# Sequence edits to a minibinder against an Actinomycetota DNA polymerase

The starting design was a 71-residue minibinder that laid its third strand alongside a strand of the target, a DNA-directed DNA polymerase from Actinomycetota (possibly a single domain of it). All structures and outcomes described here were computed predictions, unverified by measurement.

Target sequence: MAALADNAAVRRILHVDMNAFFVACELLRRPELVGRPVVVGGSAQRGVVAAASYEARQFGVKSAMASAQAHRLCPHAVFLDGDHDFYGEISGRVFEVFHHFTPLVEGLSLDEAFLHVTGAQRIFGVASEIARQVRDAVRDGADLLDLM

Starting binder sequence: SLEIIASGPDYMILPDKDGNIPIEIFTEEFMKELEKIAKESGKSLSEVVRSFKRNPDYPNIEEFREKFLSQ

This is the structural model for those sequences.
């Protein structure tokens, strides 16, 4: 028997988590914010951070942080209220991409899923090769290539 | 063929050069163990998986369970 740790046929579940997904969605509509620290959620005075751009994270901003604290850490951050209907539309396109690889998709949230890829391996390769194809397809298929 | 940051008998962690779409690969058995930890702790499966991902020691499932439930 092949060693289980090295046998791609036994590694059958992908966990996909899209960091800063709400920010990436906002940047599709607001390309002038690309490269700037952006926070989705709350304001400089109240609320909590739902997502933070890479630039904001470099100042120590994190999800679930009080937005007033995020503002103290990164005073020049742009705060956006959020648009969950829009994020849902983009998420729907991402999940269509997931279903290209497998019918067995468990959505945990708009930006997180488990993909059961046992049946996909004959078509798309070993689980690690499938993971790379999923990543590439999300960037292309949901129009997130340049923002992620 | 792929650069791998960490792997064990039950999991593999694939780097994302941009850091925005990390992907982990689990066995079904490992997933069932993470689900049990979520149920026992009252935490969501997402929280448990993210906590596992942040471990710099790359623990086996038994080591992770002990650490996570002792918090």
């Amino acid at each position: 028997m092949a060693a289980l740790a090295d046998n791609a046929a036994v590694r059958r579940i992908l966990h996909v988590d899209m960091n800063a997904f709400f920010v990436a969605c906002e940047l599709l509509r607001r390309p002038e914010l690309v490269g700037r620290p952006v926070v989705v959620g709350g304001s400089a005075q109240r609320g909590v951070v739902a997502a933070a751009s890479y630039e904001a994270r470099q100042f120590g901003v994190k999800s679930a942080m009080a937005s007033a604290q995020a503002h103290r850490l990164c005073p020049h951050a742009v705060f956006l209220d959020g648009d969950h209907d829009f994020y849902g539309e983009i998420s729907g396109r991402v999940f269509e991409v997931f279903h290209h690889f497998t019918p067995l998709v468990e959505g945990l949230s708009l930006d997180e899923a488990f993909l059961h890829v046992t049946g996909a391996q004959r078509i798309f390769g070993v689980a690690s090769e499938i993971a790379r194809q999923v990543r590439d397809a999300v960037r292309d298929g949901a129009d997130l290539l340049d923002l992620m | 063929s792929l650069e791998i940051i960490a792997s064990g008998p039950d999991y593999m962690i694939l780097p994302d050069k941009d850091g925005n779409i990390p992907i982990e690969i689990f066995t079904e058995e490992f997933m069932k163990e993470l689900e049990k930890i979520a149920k026992e702790s009252g935490k969501s499966l997402s929280e448990v998986v993210r906590s596992f991902k942040r471990n710099p020691d790359y623990p086996n499932i038994e080591e992770f369970r002990e650490k996570f439930l002792s918090q």

Binder residues E24 and F26 made the backbone pairing, while I21, I23 and I25 covered a largely hydrophobic surface between the target's strand and helix. The binder's second helix lay against target H15 and F114 and formed salt bridges with target D17 and E112. Each trial edited the best design so far, called the parent. Residues below belong to the binder unless marked as the target's.

1. G19S replaced a loop glycine whose backbone hydrogen-bonded to target N19. The variant was predicted to bind about as well as the parent and was not kept. S19 only grazed target R135, R139 and M148. D16 traded its salt bridges for a hydrogen bond to target N19, so gains and losses may have cancelled.

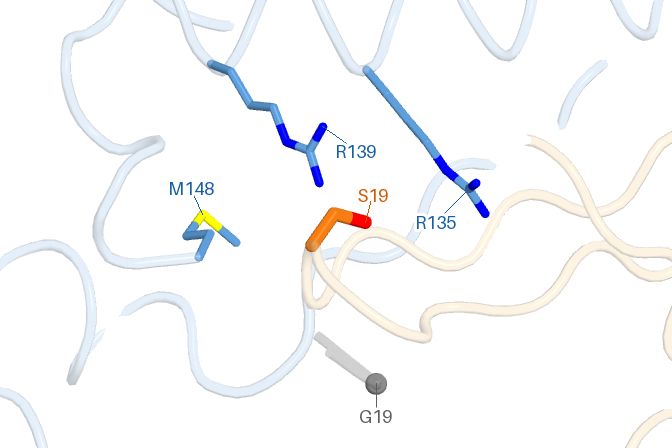
G19S near target R135, R139 and M148, with the old binder laid onto the new pose (old side chain gray, new orange, target residues blue). The close-ups each come from a single predicted structure, whose polar contacts are dashed; the discussion ignores those that don't recur across predictions.

2. D16Q+I21N altered two loop residues: D16 formed salt bridges with target R135 and R139, and I21 nestled among target M18, R135, V138, R139 and M148. The pair seemed to hurt modelled binding and was dropped. The variant could not be placed reliably; lost charge pairing, lost hydrophobic contact or both may have been responsible.

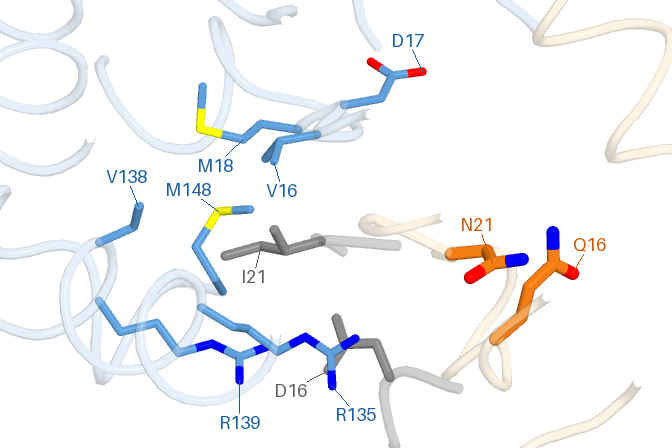
D16Q+I21N laid onto the parent's pose, with target M18, R135, V138, R139 and M148.

3. L2F enlarged a loop residue resting on target S128 and R132. Carrying it, the binder was essentially unchanged in predicted binding, and the parent stayed. F2 only brushed target R132, suggesting that the ring added no useful surface.

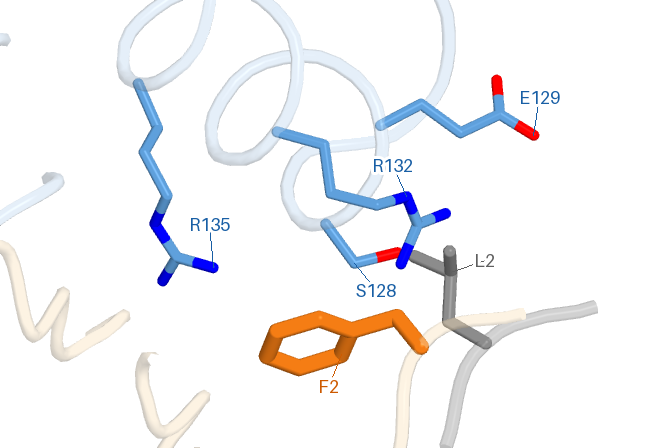
L2F beside target S128, E129, R132 and R135.

4. L2A+T27D shortened the same leucine and charged a third-strand residue lightly touching target V10 and I13. The computed result was weaker binding, and neither edit was kept. No dependable pose emerged to show which edit mattered.

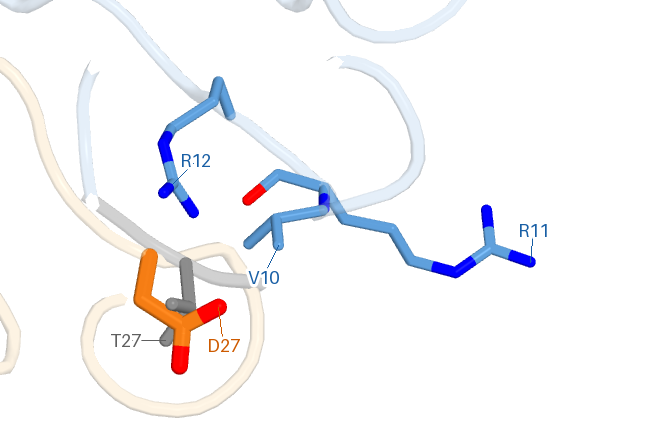
T27D beside target V10, R11 and R12.

5. G8E+D16Q changed a first-strand glycine that grazed target R11 and neutralized the aspartate paired with target R135 and R139. The variant was expected to bind less well and was discarded. Its placement was uncertain. Sharing D16Q with trial 2 cast suspicion on that edit, although it was never isolated and trial 1 had tolerated losing the salt bridges.

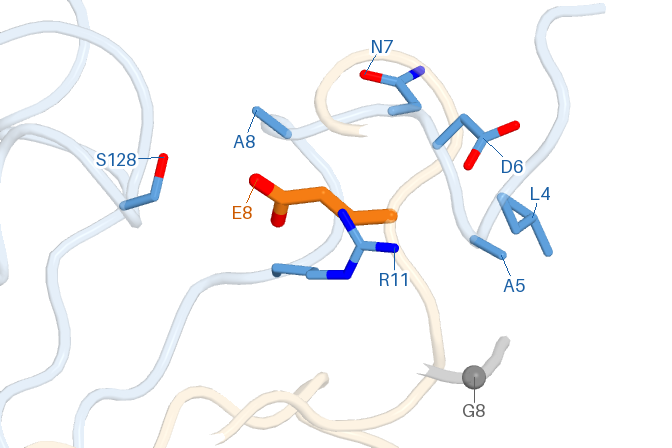
G8E laid onto the parent's pose, near target residues including R11 and S128.

6. N20L+I25E replaced a loop asparagine, backbone-paired with target N19 and touching target M148, and a strand isoleucine lying against target R11, L14, A127 and S128. The pair appeared to hurt predicted binding severely and was rejected. No reliable pose was found. A carboxylate in this mostly nonpolar site was plausibly costly, but N20L may also have contributed.

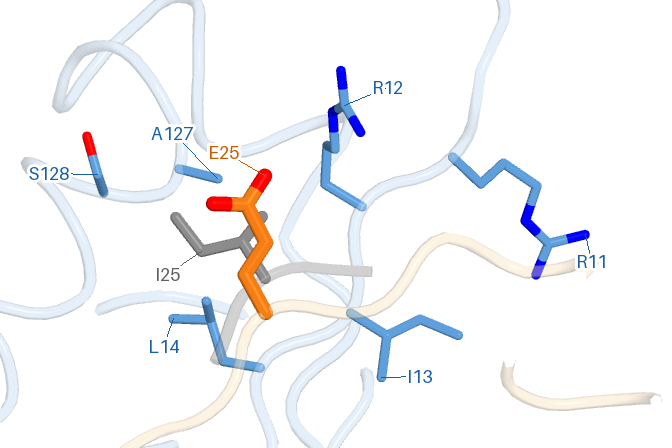
I25E among target R11, L14, A127 and S128.

7. V49I extended a second-helix residue that contacted target H15 and F114. With this edit, the binder improved in predicted binding and became the parent. I49 kept both partners, while K53 lost its salt bridge to target D17. The extra carbon probably filled the space against the two rings better.

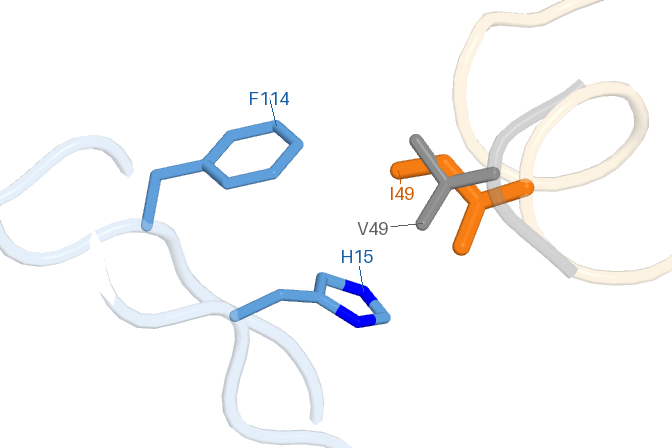
V49I against target H15 and F114.

8. I5L+N20D changed a first-strand residue with no lasting target contact and the asparagine paired with target N19. Computed binding held about steady, and the parent was retained. L5 remained off the interface and D20 preserved the backbone bond, perhaps because aspartate resembles asparagine in shape and loop preferences.

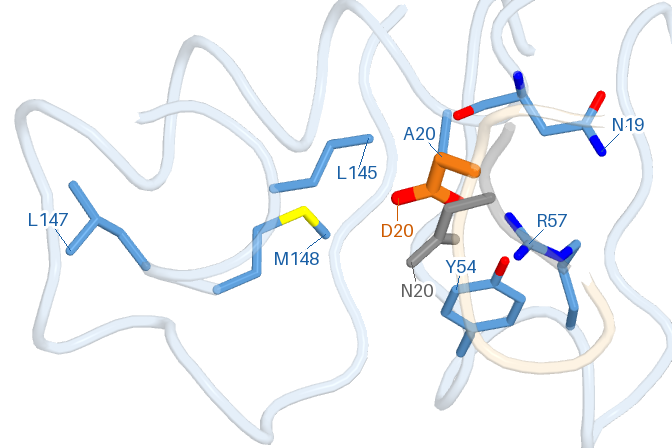
N20D near target residues including N19, L147 and M148.

9. I23L+F26R edited the third strand, where I23 contacted target L14, V16 and A131, and F26 paired with the backbone of target I13 and leaned on target H15. The variant was predicted to be far less able to bind and was dropped. It had no trustworthy pose. Exchanging a ring for a charge, altering the branching at position 23, or both may have spoiled the fit.

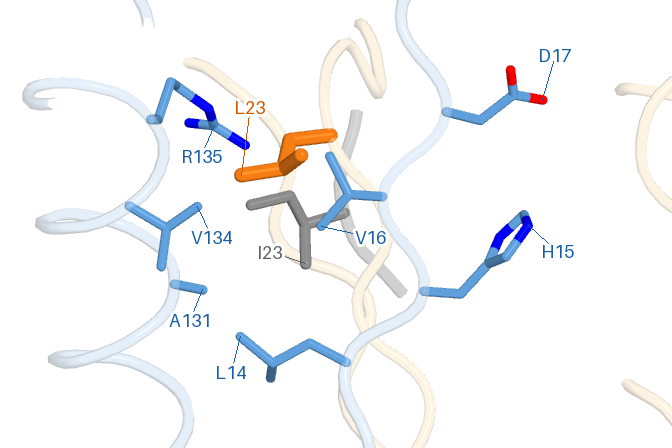
I23L laid onto the parent's pose, near target L14, V16 and A131.

10. P22L replaced a loop proline resting against target N19. It seemed to weaken modelled binding and was not kept. L22 gained a backbone bond to target D17, and T27 and E28 gained contacts, but binder L14 lost its bond to target R135 and I25 lost contact with target R12. These mixed changes did not explain the outcome; proline's rigidity may have helped shape the loop.

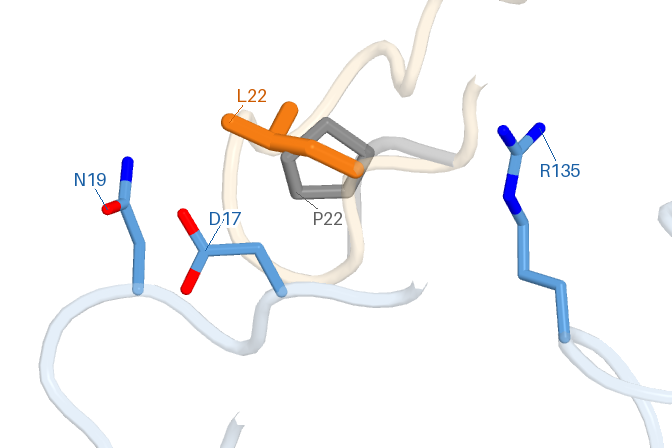
P22L with target D17, N19 and R135.

11. F26V removed the strand's aromatic ring beside target H15. Carrying it, the binder was greatly impaired in predicted binding, so the parent stayed. The pose was unresolved. Since valine suits strands and can make the same backbone bonds, the missing ring was the likely cause.

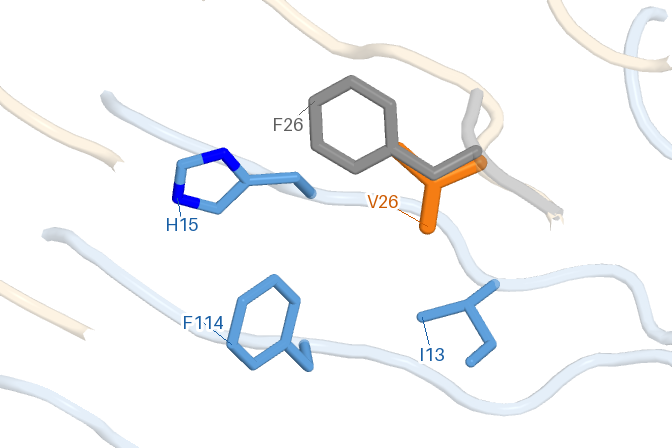
F26V beside target I13, H15 and F114.

12. I25K+F26Y put lysine where isoleucine met target R12, L14, A127 and S128, and added a hydroxyl to the ring beside target H15. Computed binding deteriorated sharply, and the pair was rejected. The binder could not be positioned with confidence. Lysine probably suited a nonpolar site next to an arginine poorly, though tyrosine's share was unknown.

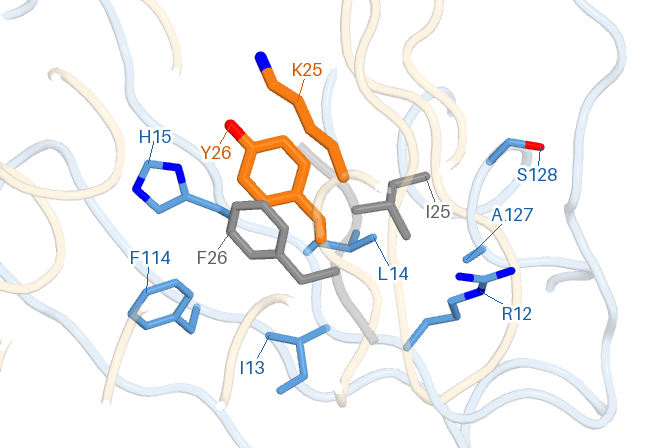
I25K+F26Y laid onto the parent's pose, with target R12, L14, H15, F114 and A127.

13. P22L+I49Y replaced the proline at target N19 and the helix isoleucine at target H15 and F114. The variant was expected to bind far less well and was discarded. No clear pose emerged. The loss exceeded that of P22L alone, suggesting that tyrosine was too bulky or polar for position 49.

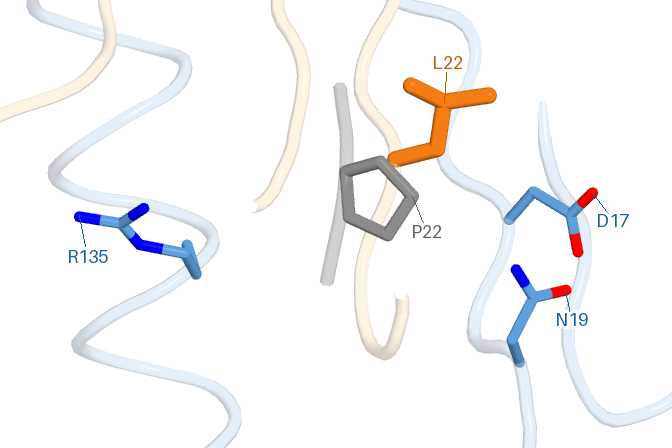
P22L near target D17, N19 and R135.

14. M12F+I25V enlarged a second-strand residue touching target L4 and A5 and shortened the isoleucine at target R12, L14, A127 and S128. The pair appeared to reduce predicted binding and was dropped. F12 contacted target L4, D6 and S128, while V25 no longer reached target A127 or S128. An underfilled site was one possible cause, but the edits were not separated.

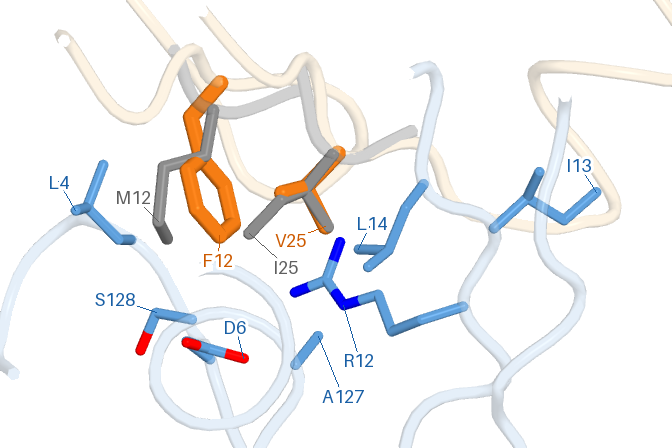
M12F+I25V with target L4, D6, R12, L14, A127 and S128.

15. N20L+I25L placed leucines at the loop position paired with target N19 and the strand position facing target L14 and A127. Relative to the parent, which stayed, the binder was severely impaired in modelled binding. Its pose was uncertain. As in trial 6, N20L may have disfavored the loop's shape, though this pair could not apportion the loss.

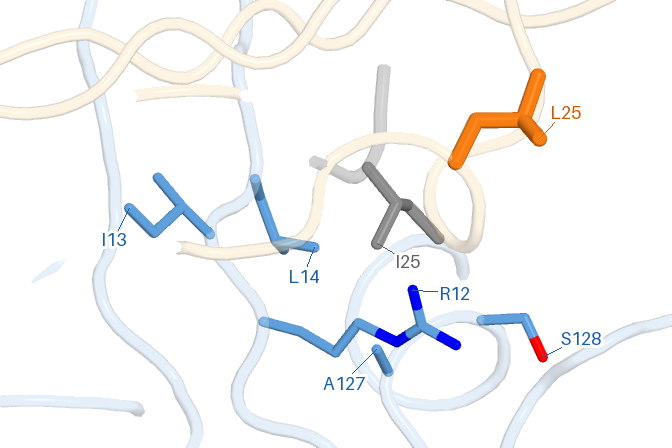
I25L laid onto the parent's pose, with target R12, L14, A127 and S128.

16. P15R+E24L replaced a second-strand proline that grazed target R135 and a third-strand glutamate bonded to target H15 through both backbone and side chain. Predicted binding improved greatly, and the variant became the parent. R15 made no persistent contact, and L24 kept only the backbone bond. The pose shifted: L2 gained a backbone bond to target R132 and I21 reached target D17 and N19, while binder L14, G19 and N20 lost hydrogen bonds. These contacts did not account for so large a gain, and neither edit could be credited alone.

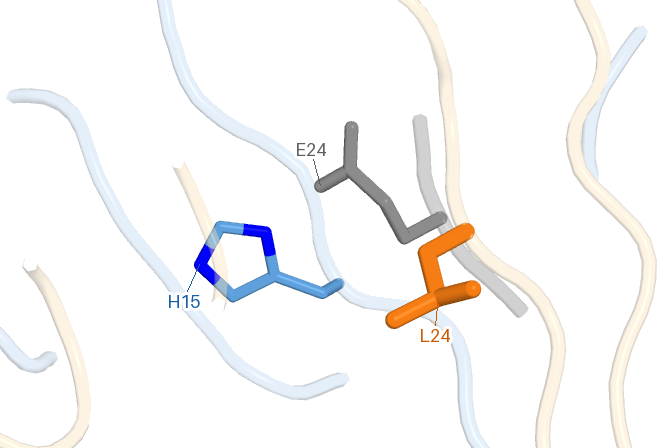
E24L beside target H15.

17. L2Q+I25L changed the loop leucine, now against target A131, R132 and R135, and the isoleucine on target L14, A127 and S128. The variant was predicted to bind better and was carried forward. Q2 hydrogen-bonded to target R135 and the backbone of target S128 and R132, L25 added target R12, and binder L14, G19 and N20 regained their bonds. The new polar contacts may have helped, although D16 lost its salt bridge to target R135 and neither edit was isolated. Leucine's acceptance here pointed toward N20L in trial 15, albeit on a different parent.

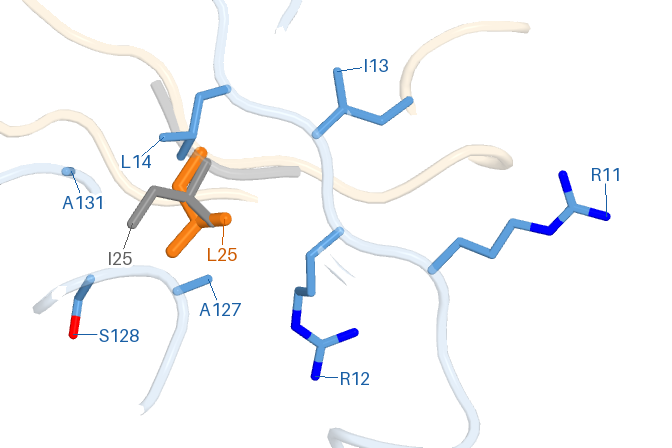
I25L among target R12, L14, A127 and S128.

18. Q2E charged the loop glutamine that bonded to target S128, R132 and R135. The computed outcome was weaker binding, and the edit was not kept. E2 held no stable target contact, and binder L14 and D16 lost contacts with target R135. Glutamate's side chain cannot donate hydrogen bonds to backbone carbonyls, which may have outweighed any attraction to the arginines.

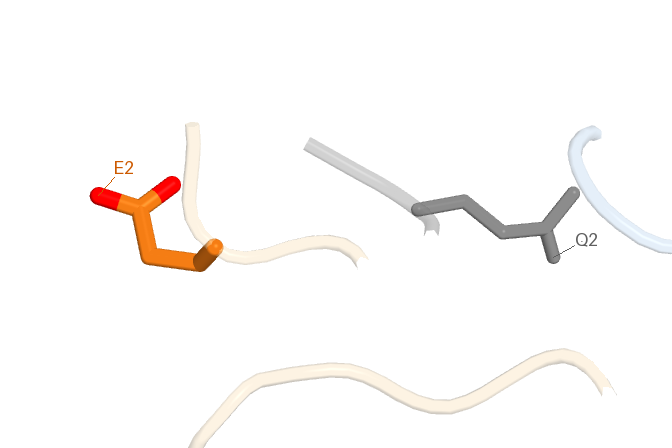
Q2E, with the old binder laid onto the new pose.

The best design came from trial 17 and carried L2Q+P15R+E24L+I25L+V49I. Its interface was modelled with confidence, and its predicted binding was far better than that of the start.

Final binder sequence: SQEIIASGPDYMILRDKDGNIPILLFTEEFMKELEKIAKESGKSLSEVIRSFKRNPDYPNIEEFREKFLSQ

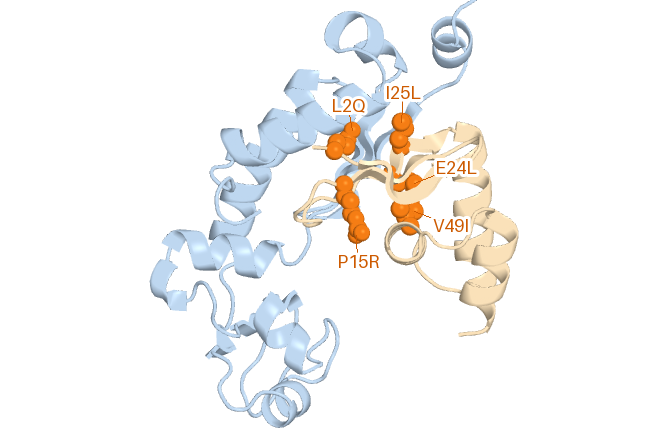
The final complex, with the target pale blue, the binder pale orange and side chains that differ from the start as orange spheres.

The predictions favored a strand paired with target I13 and H15 and lined with hydrophobic side chains: isoleucines at 21 and 23, leucine or isoleucine at 25, and phenylalanine at 26 against target H15 and F114. Isoleucine at 49 suited the same two rings. Around this core, the best design placed Q2 and D16 at the target's arginine-rich helix and R50, K53 and R54 at the acidic patch around target D17. The predictions also favored proline at 22, asparagine or aspartate at 20, and R15 with L24 as a pair. They disfavored valine at 26, leucine at 22 and glutamate at 2, each tested alone. On the weaker evidence of combined edits, they also disfavored charges at 25 or 26, valine at 25, glutamine at 16, leucine at 20, asparagine at 21 and tyrosine at 49.